Variants of a minibinder against a bacterial pyridoxamine 5'-phosphate oxidase N-terminal domain-containing protein

Target sequence: MKRHGWPWRGTIGGMPEMTATEADQFLRETRIAKIAYLHEGGAPTIVPVWFEWDGEVARVFTSRTSPKAHRIAADPRVALTVEEPVGVHERWVTIEGTAAISETGTVELLARLARRYYDPVRAEQAIASWTVKPEMWVTLTITPSRIRSSK

Starting binder sequence: GEKRREDAYDEAIEIVERASAKADKAASDDDIDAIFNQGEREFAVVIARLRATGDPLDNEDAIILAGFLWLLR

The predicted pose of the binder on its target:
Amino acid sequence: MKRHGWPWRGTIGGMPEMTATEADQFLRETRIAKIAYLHEGGAPTIVPVWFEWDGEVARVFTSRTSPKAHRIAADPRVALTVEEPVGVHERWVTIEGTAAISETGTVELLARLARRYYDPVRAEQAIASWTVKPEMWVTLTITPSRIRSSK
Amino acid sequence: GEKRREDAYDEAIEIVERASAKADKAASDDDIDAIFNQGEREFAVVIARLRATGDPLDNEDAIILAGFLWLLR
Repeated sequence: MKRHGWPWRGTIGGMPEMTATEADQFLRETRIAKIAYLHEGGAPTIVPVWFEWDGEVARVFTSRTSPKAHRIAADPRVALTVEEPVGVHERWVTIEGTAAISETGTVELLARLARRYYDPVRAEQAIASWTVKPEMWVTLTITPSRIRSSK
Repeated sequence: GEKRREDAYDEAIEIVERASAKADKAASDDDIDAIFNQGEREFAVVIARLRATGDPLDNEDAIILAGFLWLLR
């Protein structure tokens, strides 16, 4: 049974793309992602986000009132990319797709991401502070239509 | 301290709630951007006040509030 039904493509002209397994492993590593979405009139906007990848979708949480949440509700087309830091061989993965907004499971996602990106003491303090009003947060679930990569 | 942390977080929540109420009524992306730019300026004042105390616990709260602001953007 195939785990990767996405349209994987090799790089024309020599630079290799990752296999589906390699891209999955890369997406599961803790990295700051950059999400691109479309401003009114179609101009691109990019901001950094925390994310998780489960093998099928990427998830981000944000405020229901954030600019990215408002814009994505109107136009769901997004791209999300992660990369190696400066000084490391230039590997990256980009997910192109659409984002859906939901409220279900967002506090649990917030907690998982805080624990992933902060040390344990700061993570617990952040979770306690940020969940005083848990209803302010939403989940962006990004479903890939295409995954691109370089290794 | 704890009192300053509670006061700062209450103020931060009020900033977000005001921005949310205005954004719900906004007609355009430019209006939404202006609402959040103002909220960010107000938020930065709260963070700066905590940092200015010189108390290590206030600095940690400032870091957590800066993370909160980062997530809103």

The site combines an aromatic pocket, lined by target Trp50, Phe61, Trp130 and Trp137, with a more polar rim. The 73-residue binder has three helices. Helix 3 brings Phe68, Trp70 and Leu71 to the pocket and its edges, helix 1 lies along target Ser129 to Met136, and helix 2 covers target Thr65 to Arg71 and reaches His39 and Glu40.

All structures and binding effects here are computational predictions, with no experimental measurements behind them. Each variant is made from and compared with the reference, the best design so far. Mutations always refer to the binder.

With p.Ile32Gln, computed binding is about the same, and the starting design remains the reference. Binder Ile32, in helix 2, rests against target His70, whereas glutamine only grazes it. Binder Asp29 also stops packing against target Arg71. Neither contact appears to count for much here.

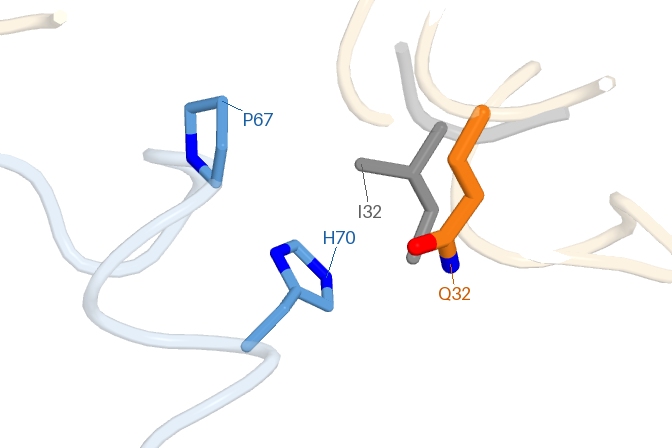
The p.Ile32Gln site, with the old side chain in gray, the new one in orange, and target Pro67 and His70 in blue. Here and below, any dashes link polar atoms that lie close in one sampled model; the text follows the consensus of the predictions, so the two can differ.

The pair p.Asp33Leu + p.Arg73Phe is far less likely to bind, by the model, and is dropped. In the reference, Asp33 of helix 2 brushes target His39 and Pro67, and the terminal Arg73 hydrogen-bonds through its backbone to target Lys68. Both mutations swap a charge for a hydrophobic group, but the variant cannot be placed reliably on the target, so contacts cannot show which does the harm.

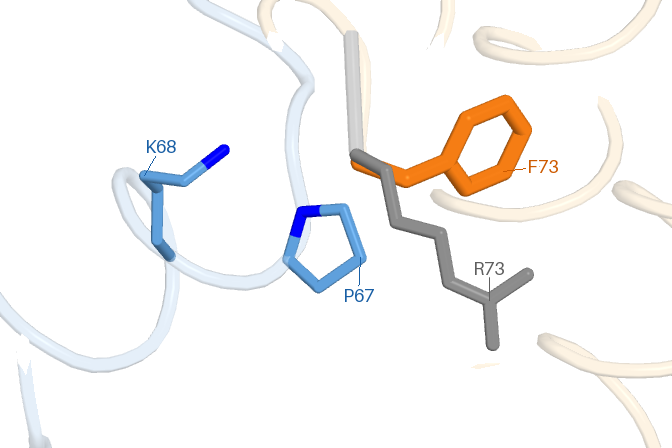
The p.Arg73Phe site beside target Pro67 and Lys68.

The mutation p.Leu71His is predicted to boost binding greatly, and this variant becomes the reference. Like leucine, histidine sits against target Phe61, Trp130 and Trp137 and makes a backbone hydrogen bond to Thr62, but it also reaches Trp50. A flat, polar group may suit this pocket better than a branched aliphatic one, since aromatic rings can interact favorably with both flat surfaces and NH groups. The gain comes despite lost packing between binder Asp29 and target Arg71.

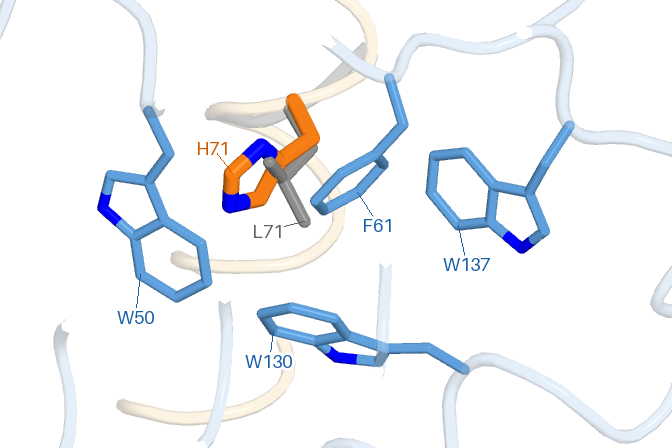
The p.Leu71His site among target Trp50, Phe61, Trp130 and Trp137.

Predicted binding is stronger with p.Ile32Tyr, which is carried forward. Tyrosine keeps the contact with target His70, extends over Thr65 and Pro67, and hydrogen-bonds to the Thr65 backbone. Binder Ser20 gains a hydrogen bond to target Thr65, and binder Asp29 again lies against target Arg71. Since glutamine made no difference here, the benefit plausibly comes from a broad ring with a hydroxyl at its tip.

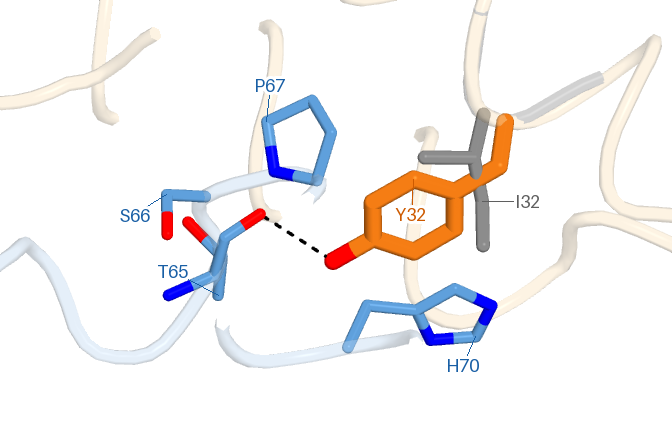
The p.Ile32Tyr site with target Thr65, Ser66, Pro67 and His70.

For p.Phe68Met + p.Trp70Arg, computed binding goes down, and the reference stands. Methionine retains phenylalanine's contacts with target Trp130, Met136 and Trp137. Arginine, however, gives up tryptophan's packing against target Ile32, Pro48, Val49 and Trp50, and only skims Trp50 and Lys68. Binder Tyr9, Ser20 and Tyr32 lose contacts too. A charge beside this nonpolar patch is a likely cause, though the two mutations are not separated.

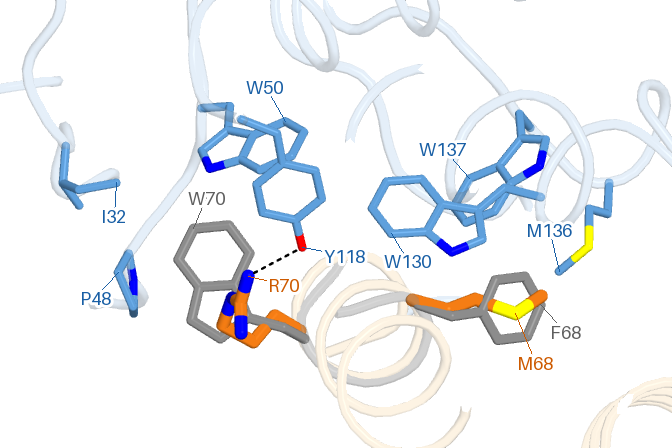
The p.Phe68Met + p.Trp70Arg sites with target Ile32, Pro48, Trp50, Tyr118, Trp130, Met136 and Trp137.

Combining p.Trp70Phe + p.His71Gln leaves predicted binding about level, and neither is kept. Phenylalanine still covers target Pro48, Val49 and Trp50, though not Ile32. Glutamine matches histidine's aromatic neighbors and its backbone hydrogen bonds to target Thr62 and Lys68, while binder Asp33 gains a hydrogen bond to target His39. The amide is also flat and polar, which may let it stand in for the histidine ring.

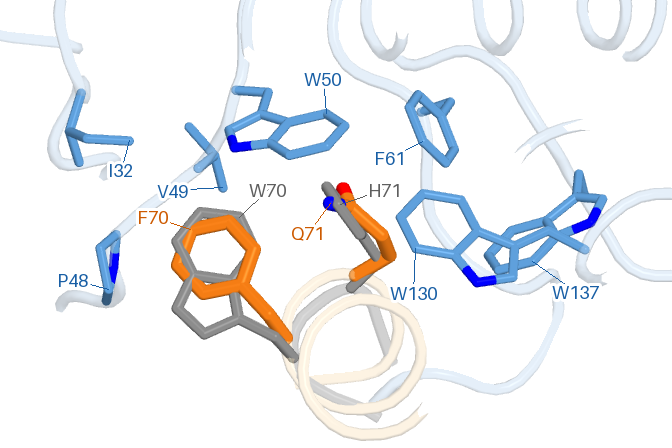
The p.Trp70Phe + p.His71Gln sites with target Ile32, Pro48, Val49, Trp50, Phe61, Trp130 and Trp137.

At the C-terminus, p.Arg73Asp is expected to hurt binding and is set aside. The backbone hydrogen bond to target Lys68 survives, but binder Ser20, Tyr32 and Leu72 lose their packing against target Thr65, Pro67 and Ser63, respectively. The residue's own contact does not explain the decline; reversing its charge may shift how the binder sits.

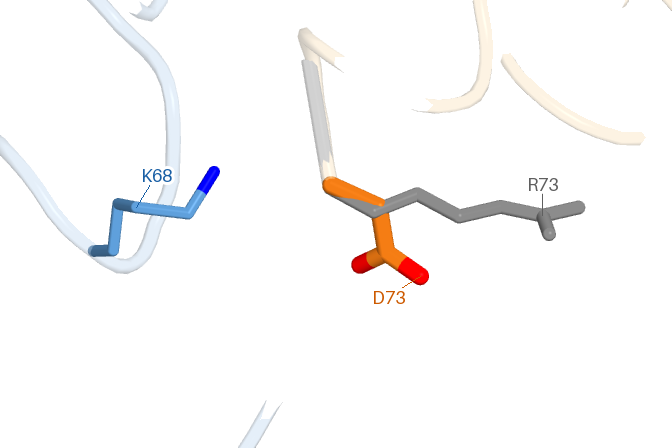
The p.Arg73Asp site next to target Lys68.

The variant p.Asp29Pro + p.Phe68His has weaker predicted binding and is not adopted. Asp29, in helix 2, forms a salt bridge with target Arg71 and hydrogen bonds with target Glu40. Proline, lacking both a charge and a backbone NH, merely rests on Glu40. His68 keeps target Trp130 and Trp137 but loses Met136. Other contacts rearrange, with binder Asp33 taking up a salt bridge to target Arg71. Either mutation could be responsible.

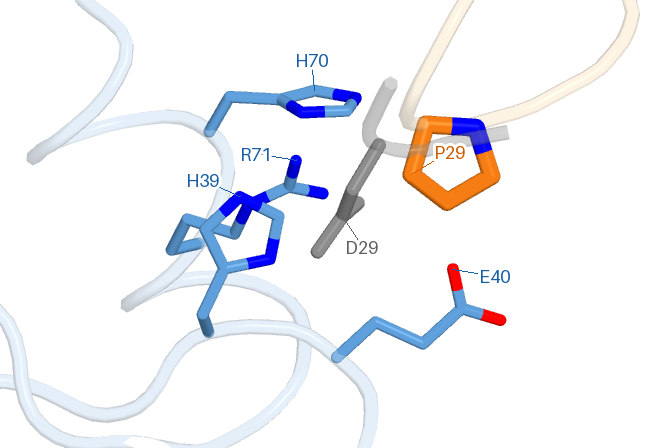
The p.Asp29Pro site with target His39, Glu40, His70 and Arg71.

With p.Asp30Tyr, computed binding goes down, so aspartate stays. Either side chain at this helix 2 position makes only glancing contact with target Glu40, which leaves no direct explanation. The cost may be indirect, as binder Tyr32 comes away from target Pro67 and binder Phe36 from target Thr65.

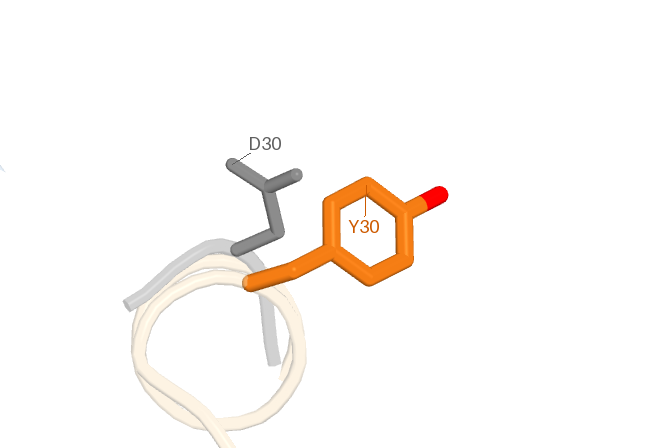
The p.Asp30Tyr site, with no target residue near enough to be drawn.

Together, p.Tyr9Asn + p.Asp61Gln are expected to help binding, and both enter the reference. Tyr9, in helix 1, lies against target Ser129 and Trp130; asparagine leaves Trp130 but hydrogen-bonds to the side chain and backbone of Ser129. In helix 3, Asp61 has no lasting target contact, while glutamine also bonds to Ser129. Binder Ile13 and Val16 gain packing on target Val132 and Met136, though some contacts at target Thr65 and Pro67 lapse. Amides seem to suit the serine, but the credit belongs to the pair.

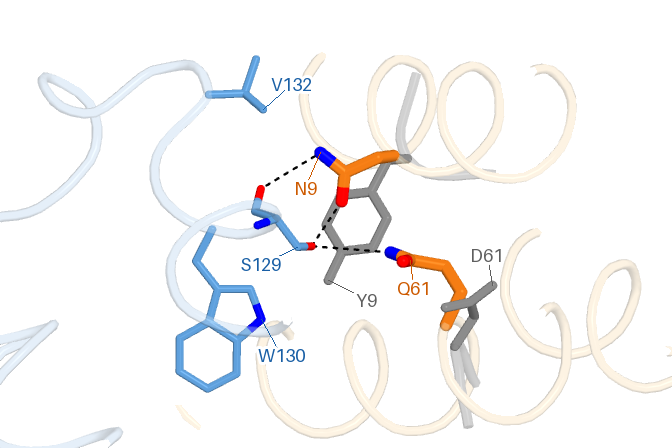
The p.Tyr9Asn + p.Asp61Gln sites with target Ser129, Trp130 and Val132.

The model finds p.Leu65Ile about as likely to bind as the reference, which is retained. This helix 3 leucine only grazes target Ser129, and isoleucine has no persistent contact, as fits a peripheral position. Binder Asn9 loses its bond to the serine side chain, perhaps offset by contacts gained at binder Asp29, Tyr32 and Arg73.

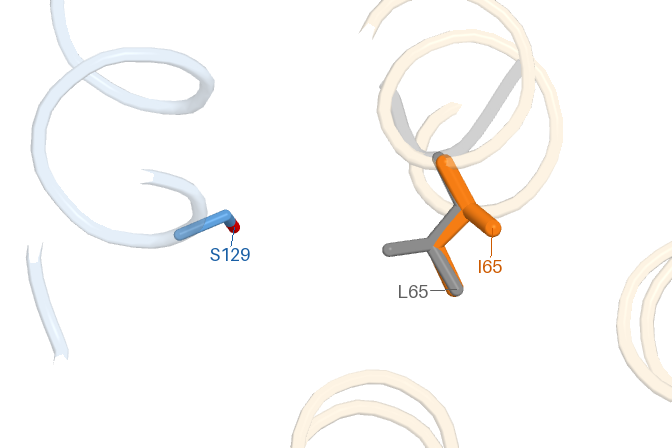
The p.Leu65Ile site near target Ser129.

The combination p.Phe36Asp + p.Glu60Gln is predicted to diminish binding sharply and is rejected. Phe36, in helix 2, lies against target Pro67, whereas aspartate finds no stable partner. In helix 3, Gln60 cannot make glutamate's salt bridge to target Arg122, and binder Ile63 and Ile64 also lose hold of that arginine. Losing the hydrophobic cover for proline may matter, but two regions loosen at once.

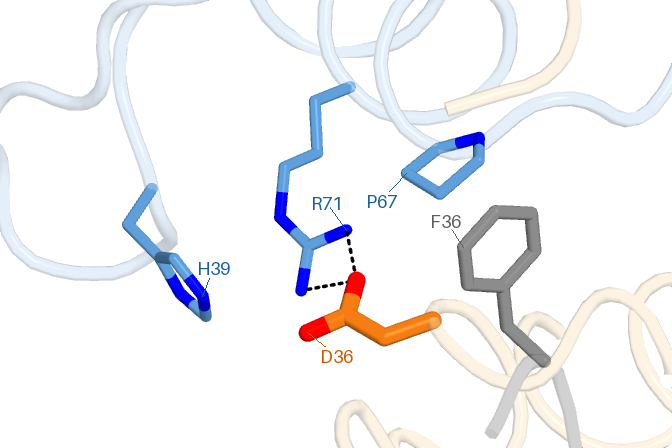
The p.Phe36Asp site with target His39, Pro67 and Arg71, the old binder overlaid on the new pose.

Computed binding hardly moves with p.Glu60Asp + p.Phe68Met, and the reference is unchanged. The shorter Asp60 loses the salt bridge to target Arg122, and Met68 keeps target Trp130 and Trp137 but not Met136. Binder Tyr32 gains a hydrogen bond to the target Ser66 backbone. The salt bridge thus looks dispensable, which points toward Asp36 in the preceding variant. Tolerance of Met68 likewise casts suspicion on its earlier partner, Arg70.

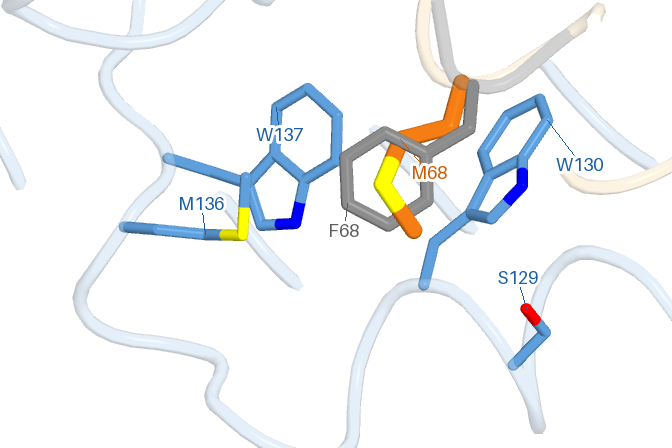
The p.Phe68Met site with target Ser129, Trp130, Met136 and Trp137.

In helix 3, p.Ile63Lys has little predicted effect and is not kept. Isoleucine leans on target Arg122, while lysine, which shares the arginine's charge, scarcely meets it. The salt bridge from binder Glu60 disappears too, again suggesting that this edge contributes little.

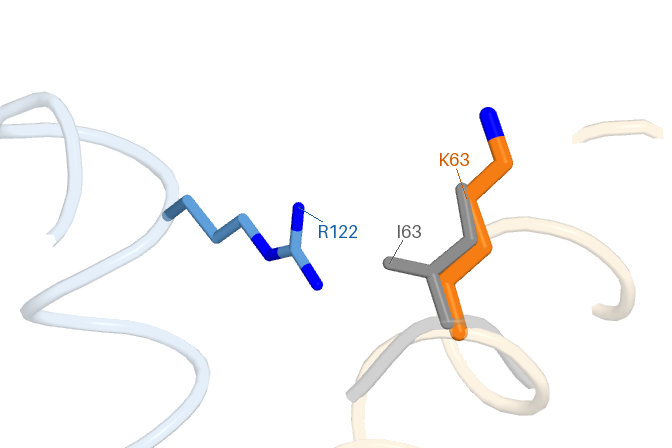
The p.Ile63Lys site beside target Arg122.

Predicted binding is much the same with p.Trp70Leu, so tryptophan stays. Leucine gives up close packing against target Pro48, Val49 and Trp50 for light contact with Pro48 and Lys68. Other helix 3 contacts slip, while binder Ser20 and Phe36 regain contacts with target Thr65. A large ring appears optional here, at least when its replacement is nonpolar.

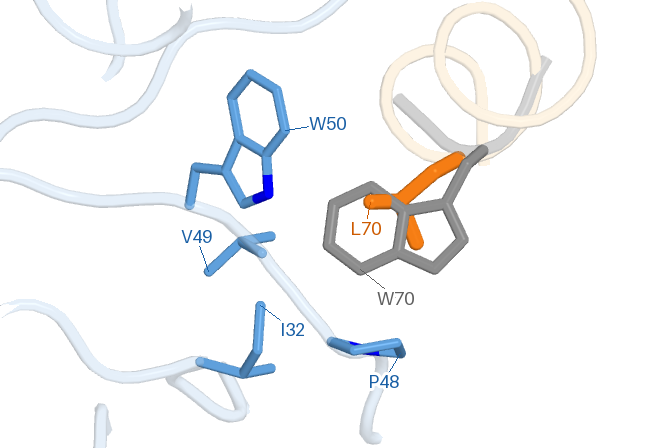
The p.Trp70Leu site with target Ile32, Pro48, Val49 and Trp50.

Applied to the current reference, p.Trp70Phe + p.His71Gln again leaves computed binding essentially unchanged and is not carried forward. Both new residues keep their predecessors' target partners. Added contacts, from binder Ser20 to target Thr65 and from binder Asp29 and Asp33 to target His39, bring no clear benefit.

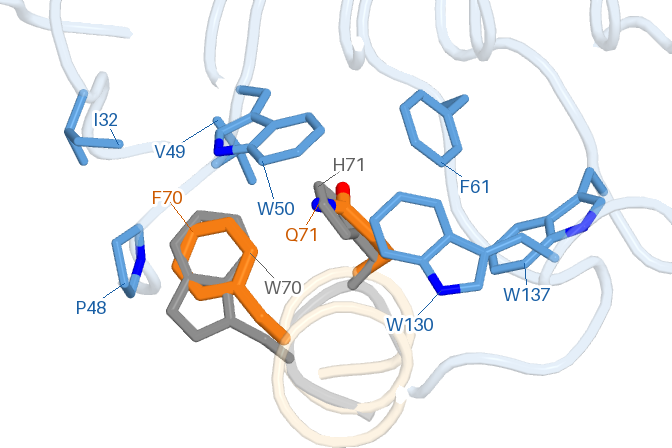
The p.Trp70Phe + p.His71Gln sites among target Ile32, Pro48, Val49, Trp50, Phe61, Trp130 and Trp137.

The helix 2 variant p.Phe36Met + p.Glu40Phe is more likely to bind, by the model, and becomes the reference. Methionine keeps phenylalanine's contact with target Pro67 and adds Thr65. Binder Glu40 has no regular partner on the target, but phenylalanine in its place settles against Pro67. Hydrogen bonds also form from binder Ser20, Asp33 and the Leu72 backbone to target Thr65, His39 and Ser66, respectively. Fuller nonpolar cover of the proline may explain the gain, though neither mutation is tested alone.

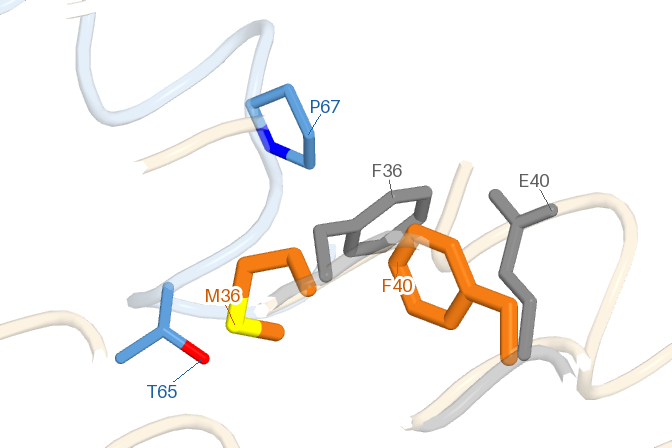
The p.Phe36Met + p.Glu40Phe sites with target Thr65 and Pro67.

The mutation p.Asp29Gln is expected neither to help nor to hurt appreciably, and is not kept. Glutamine forfeits the salt bridge to target Arg71, but removes a like-charge pairing with target Glu40 while keeping the backbone hydrogen bond to it. It also meets target His39 and hydrogen-bonds to His70. These changes may roughly cancel.

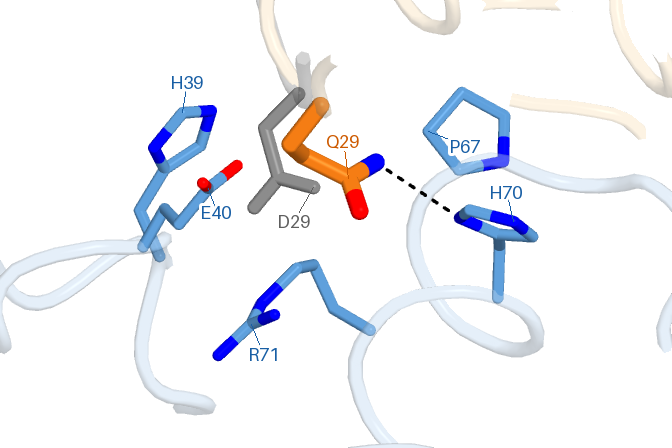
The p.Asp29Gln site with target His39, Glu40, Pro67, His70 and Arg71.

With p.Ile13Val, computed binding holds about steady, and the reference stays. The smaller helix 1 side chain loses target Val132 but still lies against Lys133, so the extra reach seems to matter little.

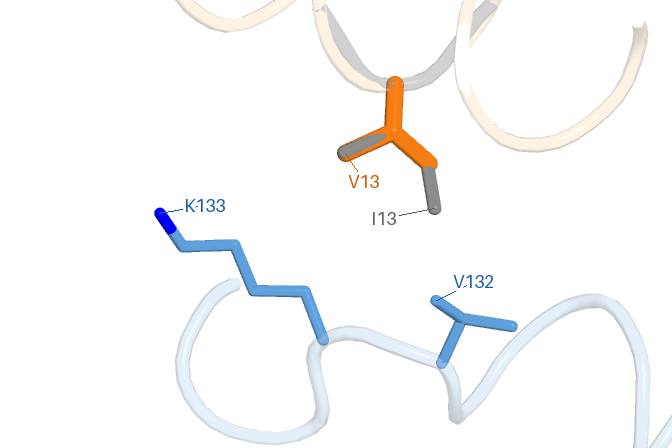
The p.Ile13Val site with target Val132 and Lys133.

The best design overall carries p.Tyr9Asn + p.Ile32Tyr + p.Phe36Met + p.Glu40Phe + p.Asp61Gln + p.Leu71His. Its predicted binding is far stronger than that of the starting design, and its interface is modelled with confidence.

Final binder sequence: GEKRREDANDEAIEIVERASAKADKAASDDDYDAIMNQGFREFAVVIARLRATGDPLDNEQAIILAGFLWHLR

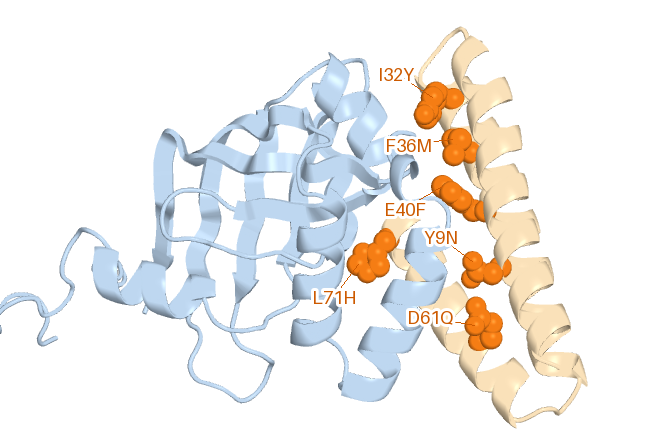
The whole final complex, with the target in pale blue, the binder in pale orange, and side chains that differ from the start as orange spheres.

The predictions favor, above all, a flat, polar side chain at binder position 71 in the aromatic pocket. Histidine gives the largest gain, and glutamine does about as well alongside Phe70. Around it, they favor nonpolar residues: phenylalanine or methionine at 68, and tryptophan, phenylalanine or leucine at 70. Binder Ile64 and Leu72 also sit against the target's tryptophans but are untested.

On the rim, the predictions favor tyrosine at binder position 32 to reach the target Thr65 backbone, methionine and phenylalanine together at 36 and 40 over target Pro67, and amides together at 9 and 61 to bond with target Ser129. Binder position 29 accepts aspartate or glutamine, and 13, 60, 63 and 65 show some latitude. The predictions argue against aspartate at 73 and tyrosine at 30. On the less certain evidence of paired mutations, they also argue against aspartate at 36, arginine at 70, proline at 29 with histidine at 68, and leucine at 33 with phenylalanine at 73.